The surface this binder covers on its target, a hemerythrin-like domain-containing protein, is made of two helical stretches and the loop between them. It presents an isoleucine, a valine and a pair of neighbouring phenylalanines, surrounded by acidic side chains, lysines and asparagines. The binder is a helical minibinder of 87 residues. Every structure and binding outcome discussed here is a computational prediction, and none has been measured.

Target sequence: MIKWQDSYKVGIDMVDEQHKVLFDIVIQTEHILNQYAYDKYDSIIELLQKLKEYTIFHFEQEEEIMIKANYNKFFEHKVLHTDFIEKLEELVGGVDIQTDDEVIKNILIFLIEWLTEHILKVDKNMAKKISDI

Starting binder sequence: QSSSSLSKSAKRTFEYFLEYAKYKGAKEVLKDFADFLKKQGKTEALELLEEYLKNPKVDVEEYFEYVADYLDDPEEFAEAMKDFVDQ

The binder starts out using its first and fifth helices. Along helix 1, Lys8 and Arg12 form salt bridges with the target, Thr13, Tyr16, Phe17 and Tyr20 gather around the target's Phe74 and Phe75, and Tyr23 and Lys24 lie against its Ile67. From helix 5, Lys82, Val85 and Asp86 also meet the target's Phe75. Each mutant is made from, and compared with, the best design so far, which I'll call the template.

The K8I mutant should bind the target less tightly than the template. Lys8, early in the binder's helix 1, forms a salt bridge with the target's Glu86, and with isoleucine there the complex cannot be placed reliably. A short hydrocarbon side chain has nothing to offer a carboxylate, so the lost charge pair is a plausible cause. Lys8 stays.

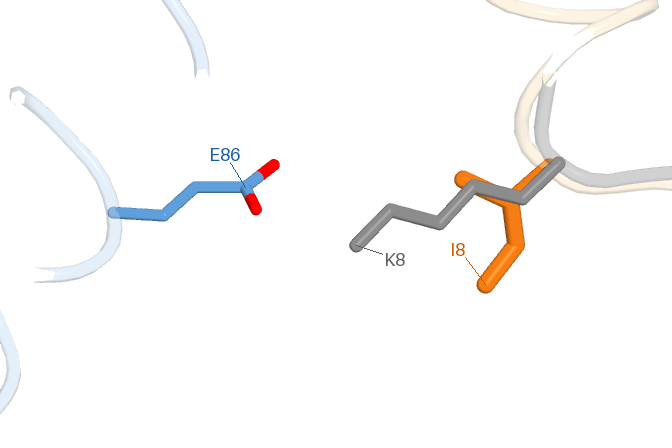
K8I beside the target's Glu86, with the old side chain in gray, the new one in orange and target residues in blue. Throughout, dashed lines are the polar contacts of just the one model drawn; the text counts only contacts that most of the models share.

Next is K82R, probably indistinguishable from the template in binding. Lys82 in the binder's helix 5 rests against the target's Phe75, and arginine does the same. Both have a long aliphatic stem and a positive tip, which would explain why they serve about equally. The template is unchanged.

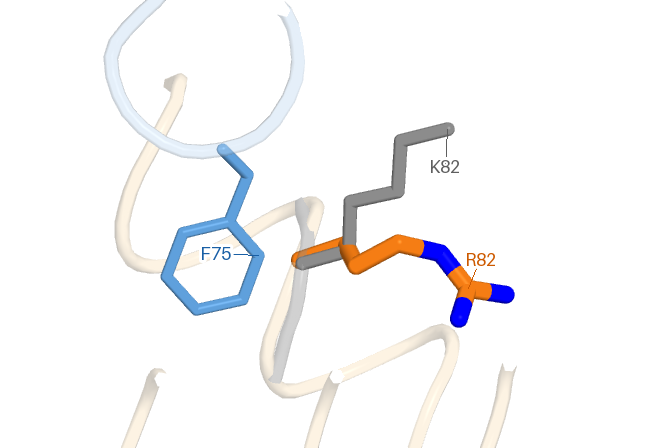
K82R and the target's Phe75.

Y23R is likely an improvement. The binder's Tyr23 lies against the target's Glu64, Ile67 and Lys68, with a hydrogen bond to that lysine. Arginine keeps the Ile67 contact, forms salt bridges with the target's Glu63 and Glu64, and hydrogen-bonds to the backbone of its Glu60. A positive guanidinium group suits this acidic stretch, and the new pairings presumably outweigh the lost contact with Lys68. This mutant becomes the template.

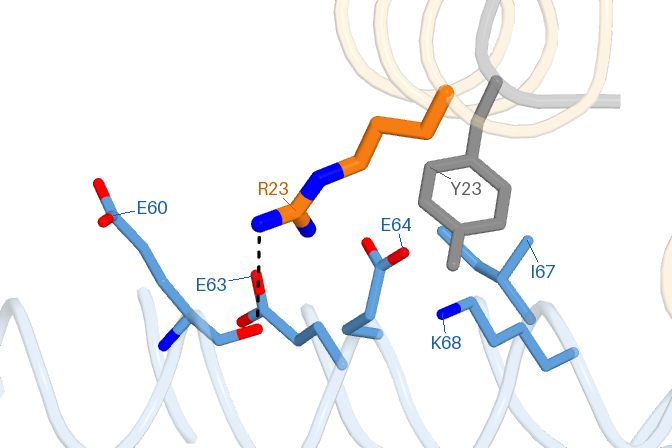
Y23R among the target's Glu60, Glu63, Glu64, Ile67 and Lys68.

On the new template, I'd mark K82R as probably a neutral change. Either side chain again leans on the target's Phe75 and finds no other partner. Having arginine at binder position 23 does not appear to alter what helix 5 needs here, and Lys82 is retained.

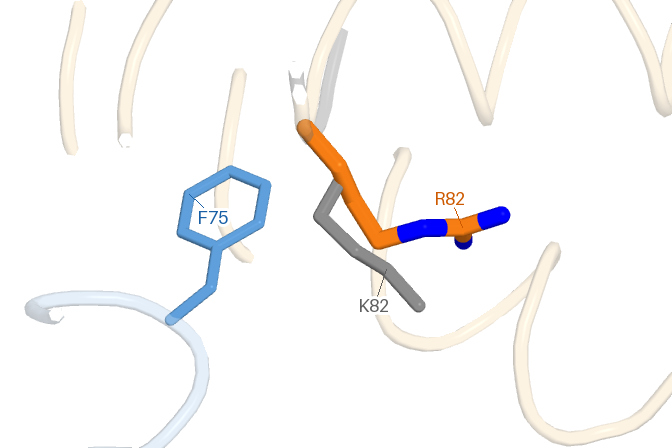
The K82R replacement next to the target's Phe75.

In the K24D mutant, predicted recognition of the target is far poorer. Lys24 in the binder's helix 1 lies along the target's Ile67 and hydrogen-bonds both to that residue's backbone and to Asn70 in the target's loop. The mutant has no dependable binding arrangement. Aspartate is much shorter and cannot donate hydrogen bonds as lysine does, so both reach and chemistry may be at fault. It is not kept.

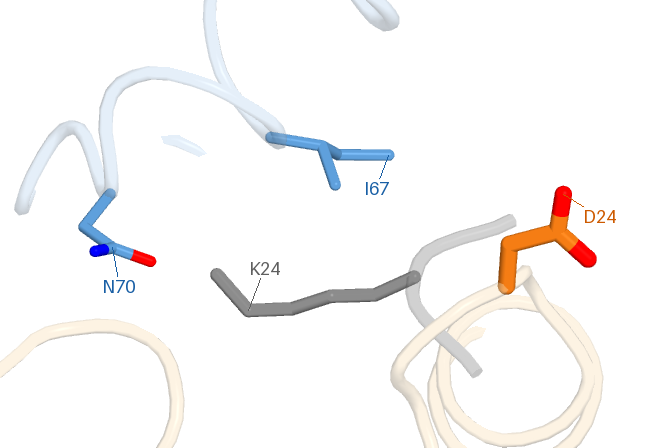
K24D, laid onto the template's pose, with the target's Ile67 and Asn70.

With D86K, the computed affinity for the target falls sharply. Asp86, near the end of the binder's helix 5, nestles against the target's Asn72, Lys73 and Phe75 and hydrogen-bonds to the backbone of Phe74 and Phe75. This is the start of a target helix, where exposed backbone NH groups welcome a carboxylate. Lysine cannot accept those bonds, which may be why no convincing complex emerges. The template keeps Asp86.

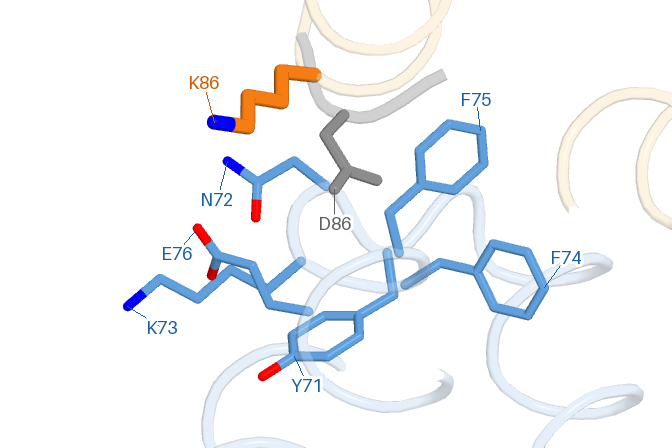
D86K with the target's residues from Tyr71 through Glu76.

The V85E mutant should bind much less tightly than the template. Val85 in the binder's helix 5 touches the target's Phe74 and Phe75, a natural setting for a small hydrophobic side chain. The mutant's position on the target is uncertain, but glutamate would bring a charge up against those rings and next to the binder's own Asp86, and either could be costly. Valine stays.

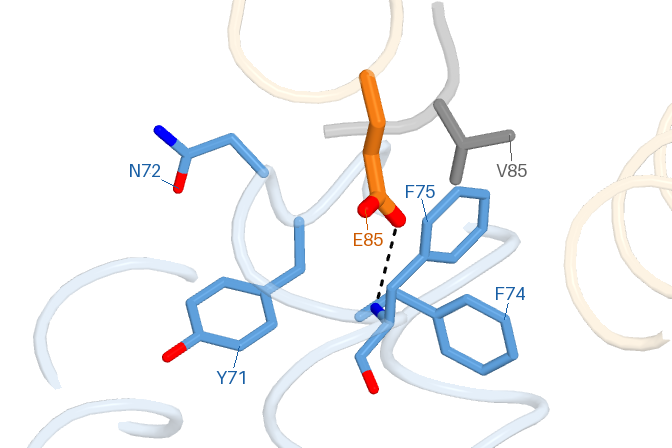
V85E near the target's Tyr71, Asn72, Phe74 and Phe75.

Next is K24R, probably a far looser binder than the template. The positive charge is preserved, yet there is no trustworthy pose to show arginine taking over lysine's contacts with the target's Ile67 and Asn70. My inference is that charge alone is insufficient, and that the broad, flat guanidinium fits this spot less well than a compact amino group. The replacement is dropped.

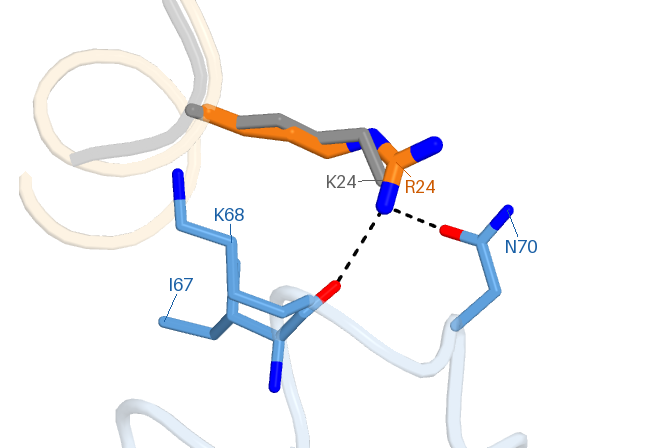
K24R beside the target's Ile67, Lys68 and Asn70.

K24F is likely a major setback. Phenylalanine could in principle cover the target's Ile67 as the lysine stem does, but its ring cannot make the hydrogen bonds to the Ile67 backbone or to Asn70. The binding mode is left unresolved, so lost polar contacts and added bulk are only candidate explanations. Lys24 remains in the template.

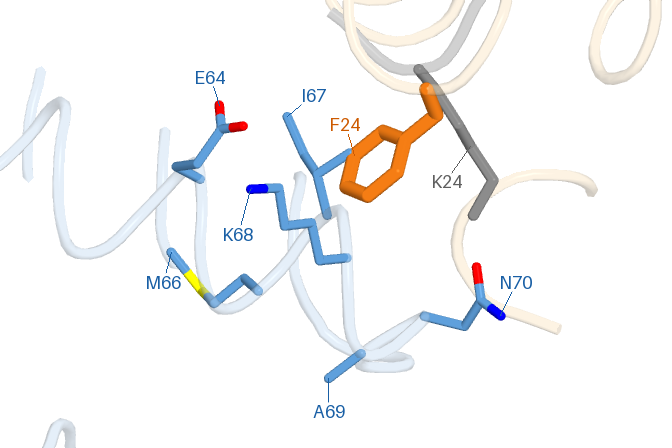
K24F, superimposed on the template's pose, with the target's Glu64 and Met66 through Asn70.

I'd mark R23V as probably a better binder. The binder's Arg23 has salt bridges with the target's Glu63 and Glu64 and a hydrogen bond to the Glu60 backbone. Valine gives these up, keeps the contact with the target's Ile67 and adds one with Lys68. Elsewhere, the binder's Phe17 eases away from the target's Phe75, and its Val85 loses touch with the target's Phe74.

The contacts alone don't explain the gain. Perhaps a compact hydrophobic side chain fits against Ile67 and the stem of Lys68 more economically than tyrosine or arginine, while exposed salt bridges pay a price in desolvation and side-chain ordering. Val23 is carried forward in the new template.

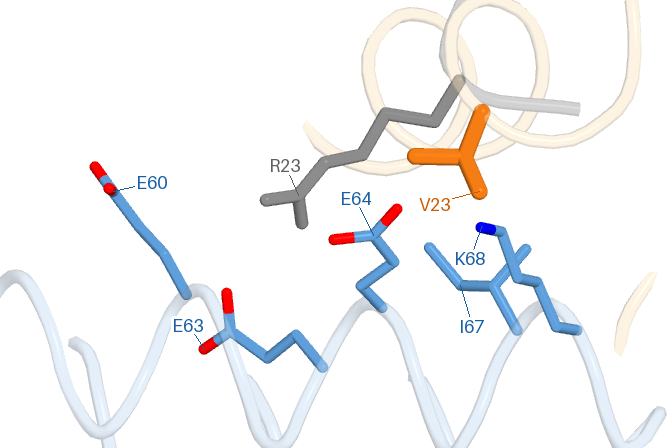
R23V among the target's Glu60, Glu63, Glu64, Ile67 and Lys68.

In the T13Y mutant, predicted recognition of the target is far better. Thr13 in the binder's helix 1 contacts the target's Phe75, and tyrosine has the same partner. The difference may lie in the quality of the contact, since an aromatic ring offers phenylalanine a much broader surface than threonine can. The binder's Asp86 also regains a hydrogen bond to the backbone of the target's Glu76, present in the starting design, which could contribute. The template now carries Tyr13 and Val23.

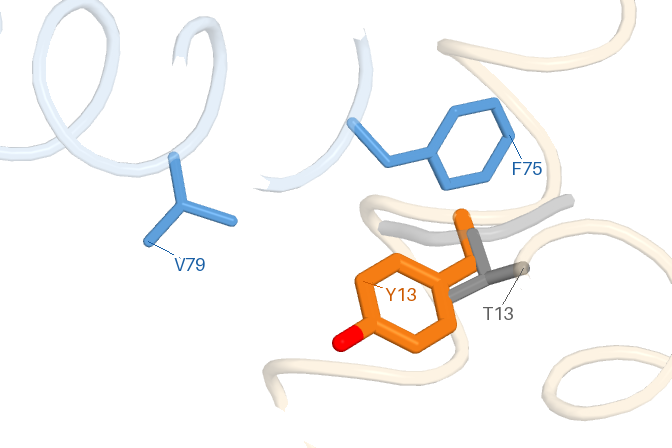
T13Y with the target's Phe75 and Val79.

With K24Y, the expected affinity drops steeply. In this template, the binder's Lys24 lies against the target's Ile67 and hydrogen-bonds to its Asn70. Tyrosine still touches Ile67 and bonds to its backbone, but the Asn70 bond is gone, and the binder's Tyr20 loses contact with the target's Phe74. That suggests a bulky ring here disturbs the neighbouring packing even when it finds a hydrogen bond of its own. Lysine is kept.

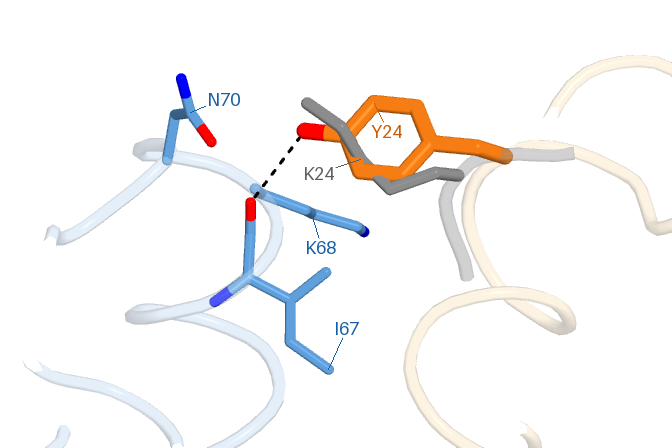
K24Y next to the target's Ile67, Lys68 and Asn70.

The Y13L mutant should bind far less tightly than the template. Leucine still meets the target's Phe75, so the identity of the partner doesn't account for the loss. With both threonine and leucine faring worse than tyrosine, hydrophobic contact alone seems inadequate. Ring shape or reach may matter, although these mutants don't separate the ring's contribution from the hydroxyl's. Tyr13 stays.

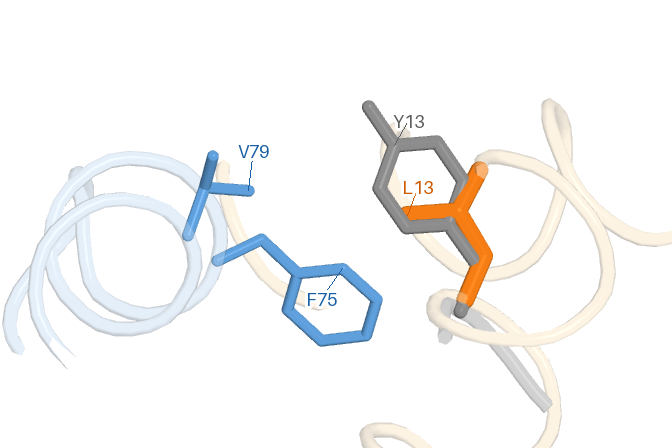
Y13L with the target's Phe75 and Val79.

Next is K82R on the Tyr13 and Val23 template, probably indistinguishable from it in binding. Arginine once more reproduces lysine's contact with the target's Phe75. Even with the binder's Tyr13 now sharing that phenylalanine, the two basic residues look interchangeable, and the template stays as it is.

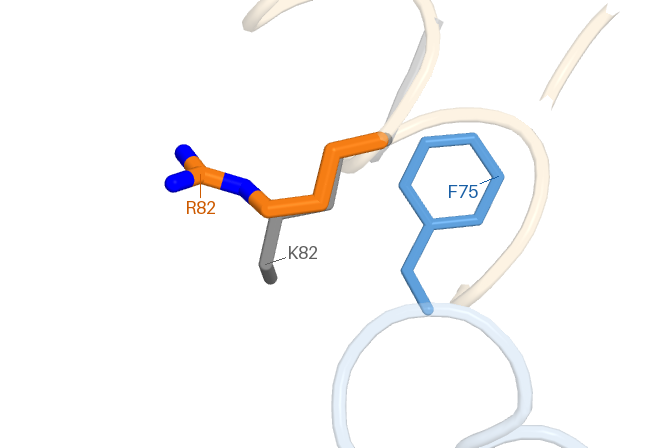
K82R alongside the target's Phe75.

F17K is likely a large setback. Phe17 in the binder's helix 1 only grazes the target's Phe75 in this template, yet the lysine mutant has no well-defined placement on the target. So faint a contact hardly explains the loss. The ring may instead support the binder's own hydrophobic packing, where a charge would be unwelcome. Phe17 is retained.

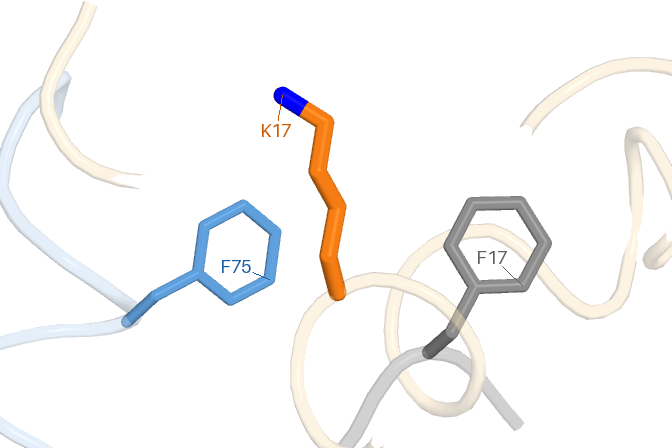
F17K and the target's Phe75.

On this template, I'd mark D86K as probably a much worse binder. The binder's Asp86 now hydrogen-bonds to the backbone of the target's Phe74, Phe75 and Glu76, and lysine again leaves the complex uncertain. The gains at binder positions 13 and 23 apparently cannot make up for putting a positive donor where the target presents donors of its own. The replacement is discarded.

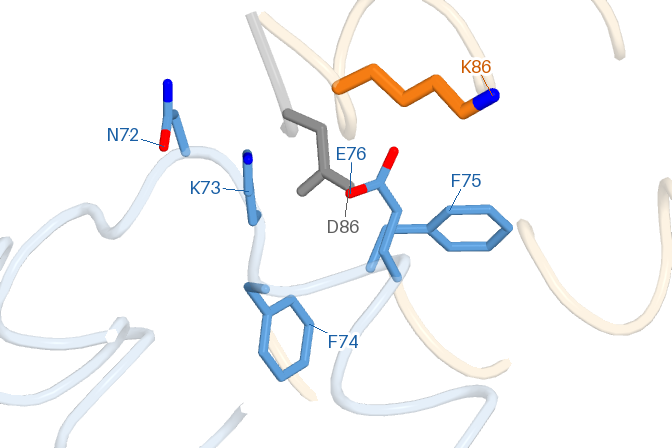
D86K with the target's Asn72, Lys73, Phe74, Phe75 and Glu76.

In the D86T mutant, modelled recognition of the target is much poorer. Threonine is small and polar and avoids reversing the charge, but it too yields no reliable pose. A neutral hydroxyl is presumably a poor substitute for a carboxylate spanning the target's backbone from Phe74 to Glu76. Together with the lysine result, this points to the loss of aspartate itself as the problem. Asp86 stays.

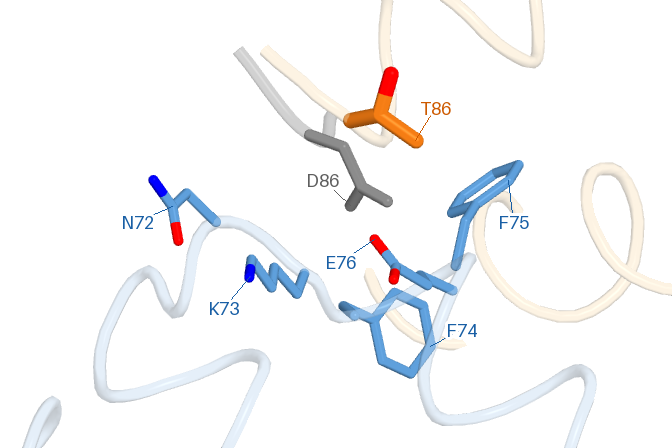
D86T, overlaid on the template's pose, with the target's Asn72 through Glu76.

With F17I, the predicted affinity falls a long way. Isoleucine keeps the position hydrophobic, but the mutant cannot be positioned on the target with confidence. Again, the glancing contact between the binder's Phe17 and the target's Phe75 explains little. Since a charged and an aliphatic replacement both fare badly, the size and flat shape of the ring may help hold the binding surface together. The template is unchanged.

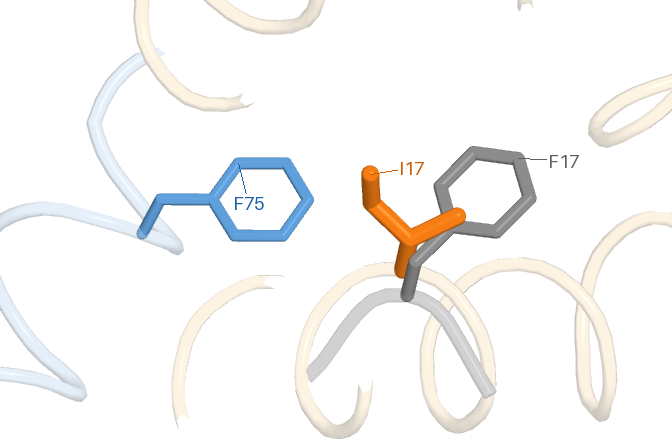
F17I beside the target's Phe75.

The best design overall is therefore T13Y+Y23V relative to the start, with position 23 reaching valine by way of arginine. It is predicted to bind far better than the starting design, and its interface is modelled with confidence.

Final binder sequence: QSSSSLSKSAKRYFEYFLEYAKVKGAKEVLKDFADFLKKQGKTEALELLEEYLKNPKVDVEEYFEYVADYLDDPEEFAEAMKDFVDQ

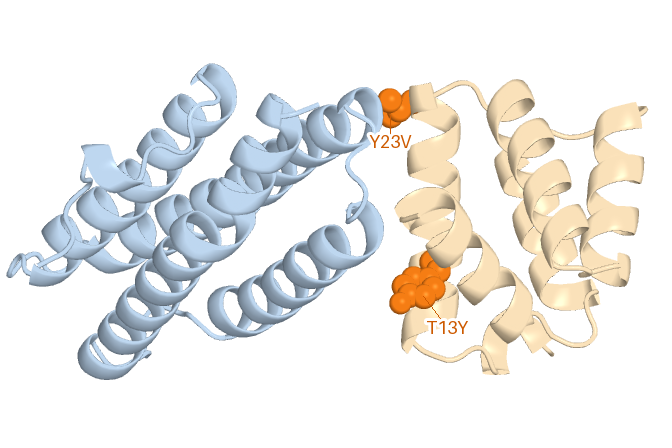
The whole final complex, with the target in pale blue, the binder in pale orange and the side chains changed by T13Y+Y23V as orange spheres.

What the predictions favor against this target is a binder that surrounds its Phe75 and secures polar contacts nearby. The binder's Tyr13, Tyr16, Lys82, Val85 and Asp86 all meet that residue. Position 13 does best with the large aromatic tyrosine, position 85 prefers valine to an acid, and position 82 takes lysine or arginine. Position 86 favors aspartate, which accepts hydrogen bonds from the target's backbone. Around the target's Ile67, the preferred binder residues are a compact valine at 23 and a lysine at 24 that reaches the target's Asn70, while at the other end of the site the binder's Lys8 pairs with the target's Glu86. The binder's Arg12, Tyr16, Glu19 and Tyr20 make contacts too, but their preferences are untested.

The predictions argue against removing the charge at binder position 8, putting a smaller nonaromatic residue at 13, placing an acid at 85 or giving up the carboxylate at 86. They also disfavor acidic or aromatic residues at 24, and even arginine there. Finally, they favor leaving the binder's Phe17 alone, however little of the target it appears to touch.